# Tuning a nanobody against an Asgard flavin reductase

The target is a flavin reductase family protein from the Asgard group.

Target sequence: MLKKIEKGNSDLYPNPVALISAEYEGKESIITLAWVGTVCSSPPMVSISIRPSRFSYELVKSSREFVINIPTSSMIKQINLCGSKSGKTTDKWRICGFTKQLSKTISVPAIAECPVNMECKVTQVISLGSHEMFIAEVTQVHKDPDIHEKDGEMVVFARGKGGNYGKISRIM

Starting nanobody, numbered sequentially along the chain: QVQLQESGGGLVQPGGSLRLSCAASGSVSSIDAMGWYRQPPGKQREWVATITFDGVIYYADSVKGRFAISRDNAKNTVYLQMNDLKPEDTAVYYCNAEEMWDDSWGQGTQVTVSS

Every structure and outcome here comes from computational prediction, with no binding measured in the lab.

## Round 1: E98R+M100I

With E98R+M100I, the nanobody is predicted to bind far more weakly than the starting design, which remains the running best. Its CDR3 residue E98 originally forms a salt bridge with target R51 and a hydrogen bond with target S53, while M100 rests against target T32, I79, N80 and G83. The variant cannot be placed reliably. Facing one arginine with another is a plausible cause, though the branched isoleucine may also fit poorly.

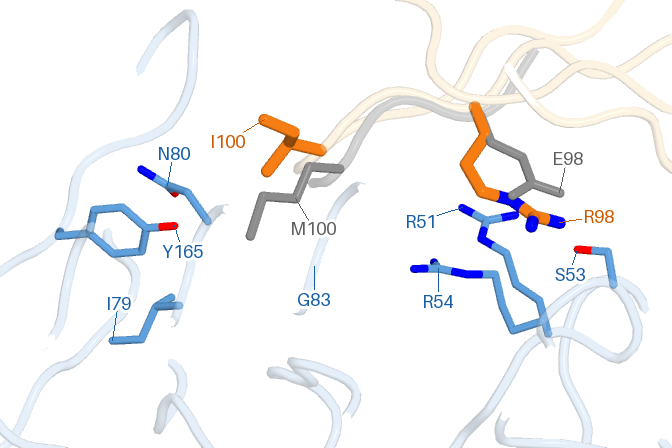
E98R and M100I are overlaid on the earlier pose near target R51, S53, I79 and N80, with old side chains gray, new ones orange and target residues blue. Throughout, dashed lines are the polar contacts of just the one model drawn; a bond that most other predictions lack is treated as absent in the text.

## Round 2: Y58L+E99D+D103R

Predicted binding is much weaker with Y58L+E99D+D103R, and no dependable pose emerges. In the running best, Y58 of CDR2 touches target S53 and K88 and hydrogen-bonds to S86, while binder E99 has no stable partner. D103 in CDR3 pairs with target R51, so reversing its charge probably turns attraction into repulsion.

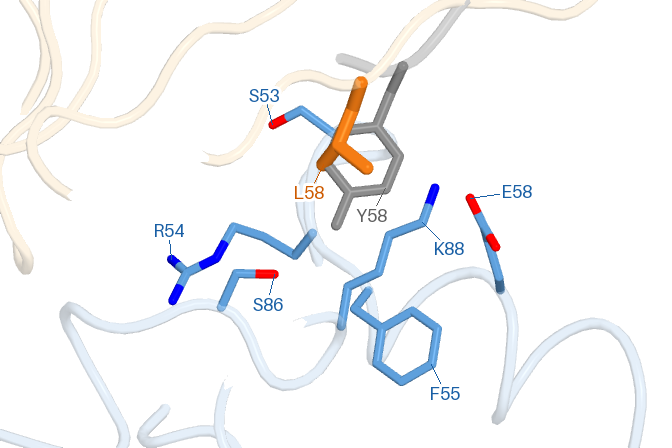
Y58L is shown beside target S53, S86 and K88.

## Round 3: E98A+W101M

E98A+W101M is also expected to bind far more weakly. Alanine cannot make the salt bridge to target R51. Methionine replaces a CDR3 ring that nestles among target V17, T32, A34, F157 and Y165 and hydrogen-bonds to that tyrosine. Either loss could matter, and the variant's placement is too uncertain to inspect.

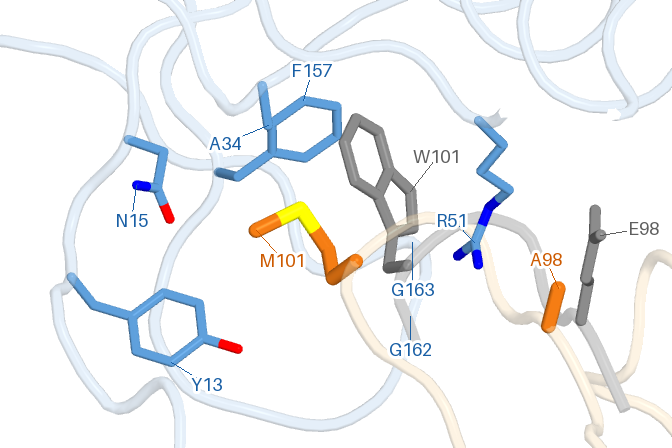
W101M and E98A appear with target A34, R51 and F157.

## Round 4: D54P+Y58W

The model predicts weaker binding for D54P+Y58W. In CDR2, D54 hydrogen-bonds to target T89, whereas proline finds no lasting contact. The tryptophan keeps target K88 but trades S53 and S86 for F55 and E58. The new packing may not repay the lost hydrogen bonds.

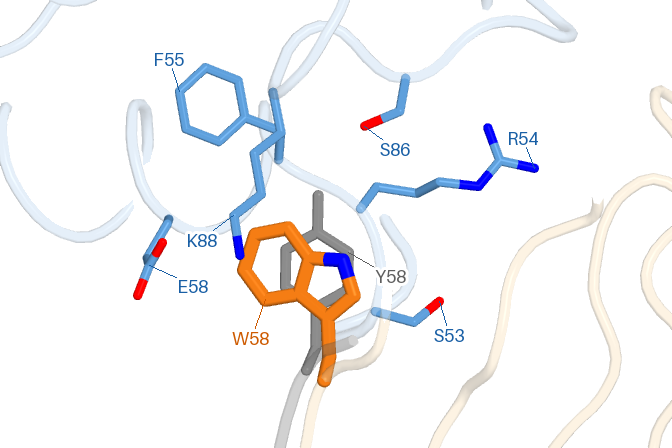
Y58W is drawn among target F55, E58, S86 and K88.

## Round 5: T50I+I57L+E99D

T50I+I57L+E99D is predicted to bind more weakly than the running best. In CDR2, binder position 50 still meets target S53, and position 57 loses a glancing contact with target K88. Binder position 99 stays unengaged. Unmutated residues suffer too: W47 parts from target S53, V56 from target T89, and Y58 loses its hydrogen bond to target S86. That pattern suggests a small shift in how CDR2 sits.

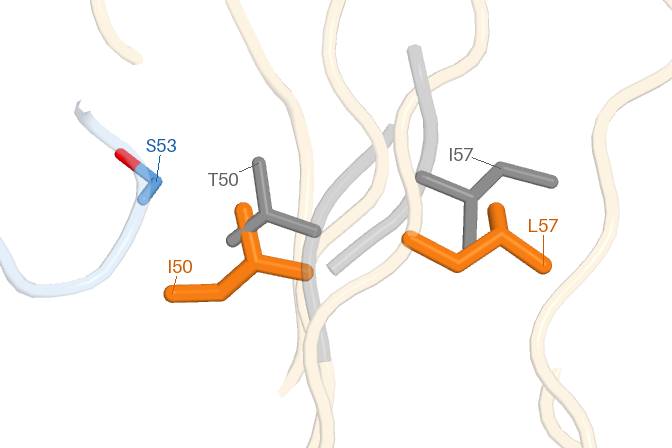
T50I and I57L are shown with target S53.

## Round 6: D54V+Y58F+D103E

D54V+Y58F+D103E brings a large drop in predicted binding, with no trustworthy pose. Valine and phenylalanine lack the groups that hydrogen-bond to target T89 and S86, and glutamate lengthens the acid facing target R51. These modest changes might add up, but the contacts do not explain so steep a fall.

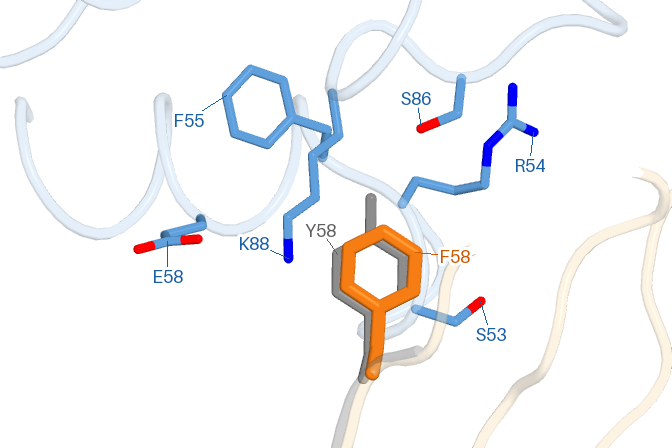
Y58F appears near target S53, F55, S86 and K88.

## Round 7: D54S+M100Q+D103E

The nanobody carrying D54S+M100Q+D103E is modelled as binding more weakly. Its S54 only grazes target T89, while E103 retains the salt bridge to target R51. Glutamine exchanges methionine's packing for hydrogen bonds to target N80 and Y165, which may be a poor trade because polar groups must shed water to form them. Binder D32 also leaves target S84, and framework Q44 loses its hydrogen bond to the backbone of target L128.

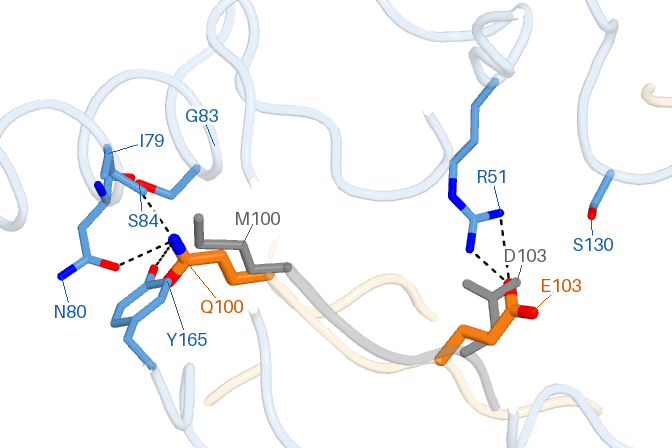
M100Q and D103E are drawn with target R51, N80 and Y165.

## Round 8: D32N+D103S

D32N+D103S leaves predicted binding about the same and is not kept. In CDR1, asparagine lies against target S84 just as aspartate does. Serine hydrogen-bonds to target R51 in place of a salt bridge, and binder E98 loses its own bridge to that arginine. Binder D54 and Y58 give up links to target T89 and S53, while Q44 gains a hydrogen bond to the backbone of target S127. In this combination, a neutral polar partner for the arginine seems adequate.

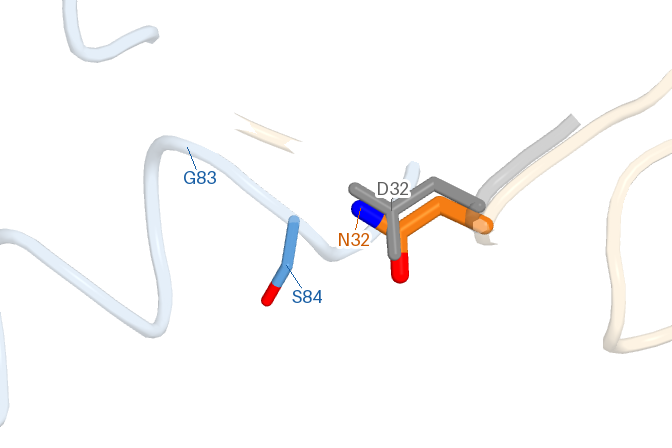
D32N sits beside target G83 and S84.

## Round 9: D32H+Y58W

Computed binding is essentially unchanged by D32H+Y58W, so the starting design stays. Histidine preserves the contact with target S84. Tryptophan loses the hydrogen bond to target S86 but makes one to the P52 backbone, and spreads across S53, F55, E58 and K88. The same tryptophan makes different contacts in round 4, suggesting that its fit depends on the accompanying mutation.

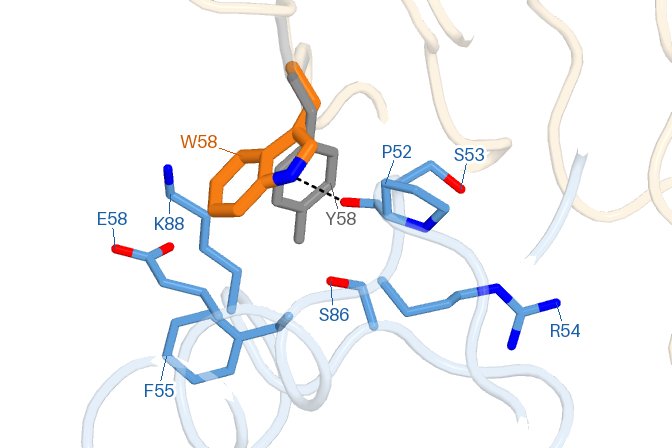
Y58W is shown with target P52, S53, F55, E58 and K88.

## Round 10: D54L+Y58P

D54L+Y58P is predicted to bind about as tightly as the running best, which it does not replace. Leucine merely brushes target T89, proline retains only target S53, and binder E98 loses its hydrogen bond to that serine. Apparently neither the acid at binder position 54 nor the aromatic ring at 58 is essential, though the contacts do not show what offsets these losses.

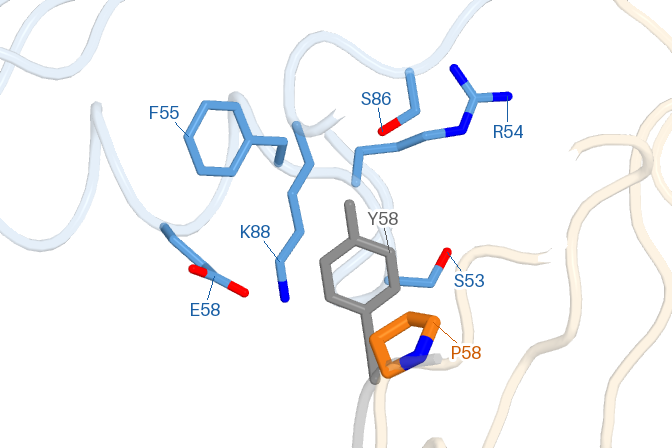
Y58P appears alongside target S53, S86 and K88.

## Round 11: T50R+V56A

T50R+V56A weakens predicted binding. The arginine hydrogen-bonds to the side chain and backbone of target S53, but also brings its positive charge up against target R54. Alanine surrenders most of valine's contact with target K88 and T89, and binder D54 and Y58 lose their links to target T89 and S53. Repulsion and poorer packing could together outweigh the new bonds.

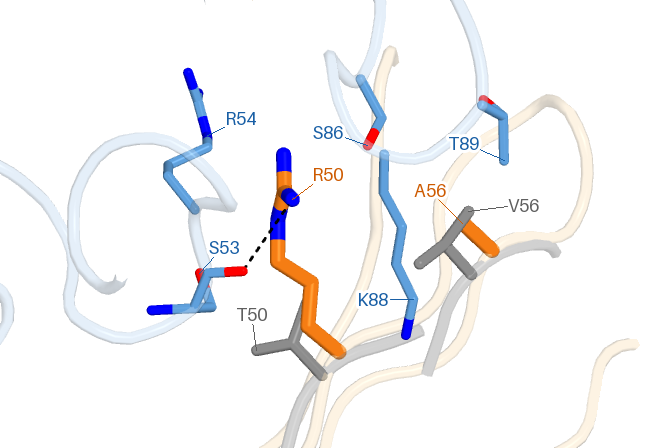
T50R and V56A are drawn near target S53, R54, K88 and T89.

## Round 12: D32H+Y58F

D32H+Y58F is predicted to bind more tightly and becomes the running best. Histidine again meets target S84. Phenylalanine gives up target S53 and the S86 hydrogen bond, lying instead against F55 and K88, and binder D103 adds packing to its salt bridge with target R51.

A nonpolar ring may suit the target's phenylalanine and the carbon chain of its lysine. Still, D32H comes with no gain in round 9 and Y58F with a large loss in round 6, so context appears to matter.

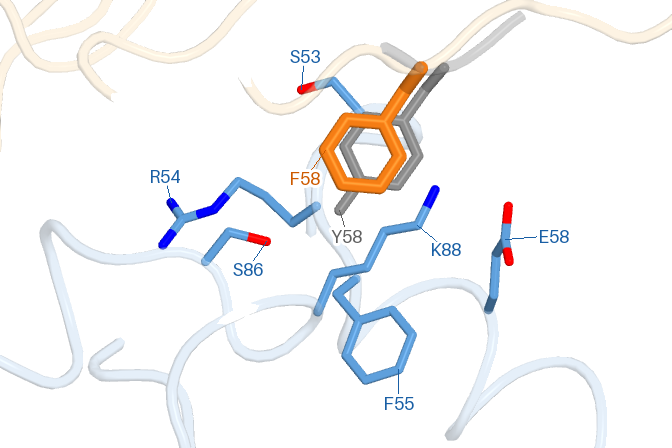
Y58F is pictured with target F55, S86 and K88.

## Round 13: T52F+W101F

Adding T52F+W101F tightens predicted binding further, and both mutations are carried forward. In CDR2, T52 hardly reaches target S86, whereas phenylalanine leans on both S86 and R54. Binder F101 keeps tryptophan's largely hydrophobic neighbours without the hydrogen bond to target Y165.

Binder V56 and F58 now also touch target S86, and Q44 bonds to the backbone of target S127, although E98 loses its hydrogen bond to target S53. Fuller packing around CDR2 is a reasonable explanation, but neither mutation is tested alone.

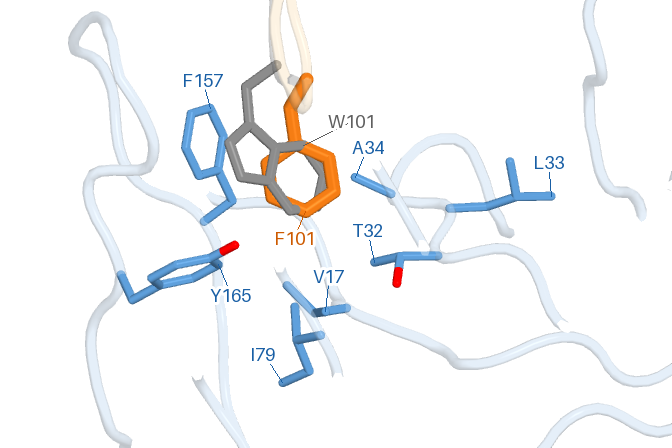
W101F is shown among target V17, T32, A34, F157 and Y165.

## Round 14: D54E+D103E

With D54E+D103E, expected binding holds level and the running best stands. By now, binder D54 only skims target K85 and T89. The longer glutamate forms a salt bridge with target K85 and hydrogen-bonds to T89 and the S86 backbone. Binder E103 keeps the bridge to target R51 but loses the packing there. The effects may cancel, or both may be small.

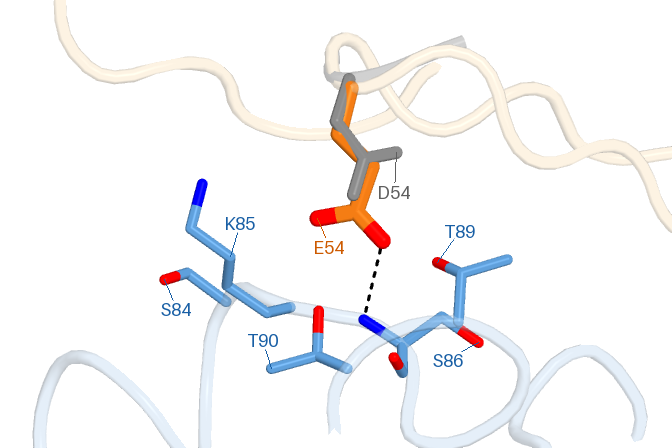
D54E appears next to target K85, S86 and T89.

## Round 15: D54T+M100G+D103E

D54T+M100G+D103E is computed to bind more weakly. Glycine has no side chain to cover target T32, I79, N80 and G83, making it a likely contributor. Threonine makes only faint contact with target K85, binder E103 again bridges to target R51 without packing, and V56 leaves target S86. A new salt bridge from binder E98 to target R54 and contact between F101 and target L33 apparently fail to compensate.

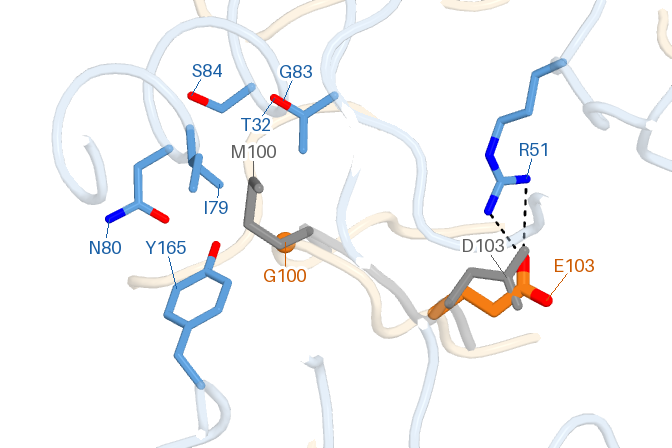
M100G and D103E are drawn with target T32, R51, I79, N80 and G83.

## Round 16: E99K+M100W

E99K+M100W makes no real difference to predicted binding and is set aside. In the running best, E99 has a salt bridge to target K161. Lysine loses it, while binder D102 gains one to target R159. Tryptophan extends to target V17, A34 and F157 and hydrogen-bonds to Y165, but binder F101 loses target V17 and T32, and V56 loses target S86. The neighbouring rings seem to compete for one pocket.

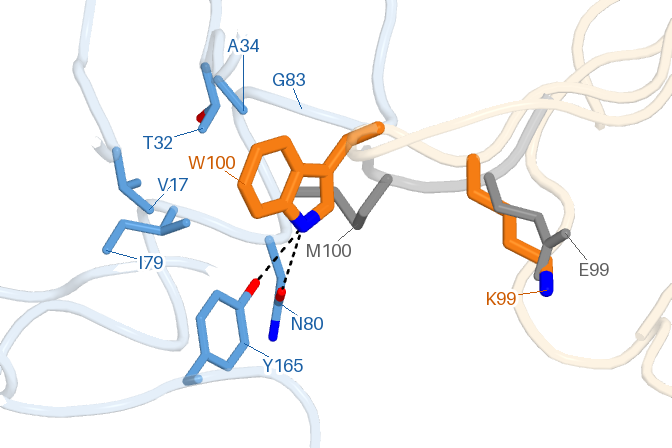
M100W and E99K are shown with target V17, T32, A34 and Y165.

## Round 17: V28T+D54E+F58S

V28T+D54E+F58S is predicted to bind more tightly and takes over as the running best. Position 28 in CDR1 has no persistent target contact before or after. Glutamate turns a marginal contact into packing against target K85 and a hydrogen bond to the S86 backbone. Serine abandons the ring's packing on target S86 and K88, just grazing S53 and K88. Glutamate's reach may help, but D54E is also part of the level result in round 14, so the contacts do not fully explain the gain.

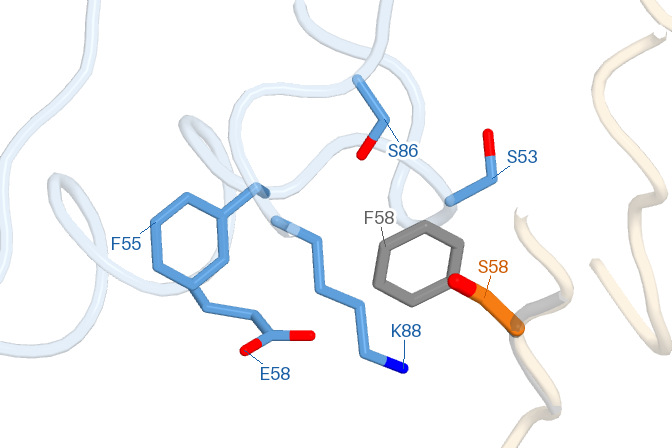
F58S is pictured near target S53, S86 and K88.

## The resulting design

The best design overall comes from round 17 and carries V28T+D32H+T52F+D54E+Y58S+W101F. It is predicted to bind far more tightly than the starting nanobody, with a confidently modelled interface.

Final sequence: QVQLQESGGGLVQPGGSLRLSCAASGSTSSIHAMGWYRQPPGKQREWVATIFFEGVISYADSVKGRFAISRDNAKNTVYLQMNDLKPEDTAVYYCNAEEMFDDSWGQGTQVTVSS

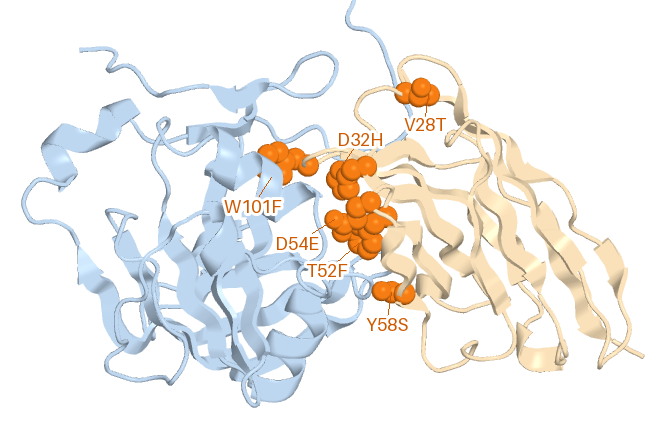
The whole final complex shows the target in pale blue and the binder in pale orange, with side chains that differ from the start as orange spheres.

## What this target wants from a binder

The predictions favor a hydrophobic pair in CDR3: methionine at 100 against target T32, I79, N80 and G83, and an aromatic ring at 101 among target V17, A34, F157 and Y165. Phenylalanine is enough at 101, and tryptophan is tolerated at 100. On either side, acids at binder positions 98 and 103 pair with target R51, although serine at 103 can serve.

In CDR2, they favor close packing along the target loop from K85 to T89, supplied here by binder F52, E54 and V56. Position 58 accepts both large and small side chains, depending on the other mutations. Around the edges, binder H32 meets target S84, W47 and T50 cover target S53, and framework Y37, Q44 and W105 hold the target stretch from S127 to S130.

The predictions discourage placing arginine near target R51 or R54, putting glycine or glutamine at binder position 100, and removing the ring at 101. Each of these lessons is inferred from combined mutations. Extra hydrogen bonds do not reliably tighten predicted binding, especially when they come at the cost of packing.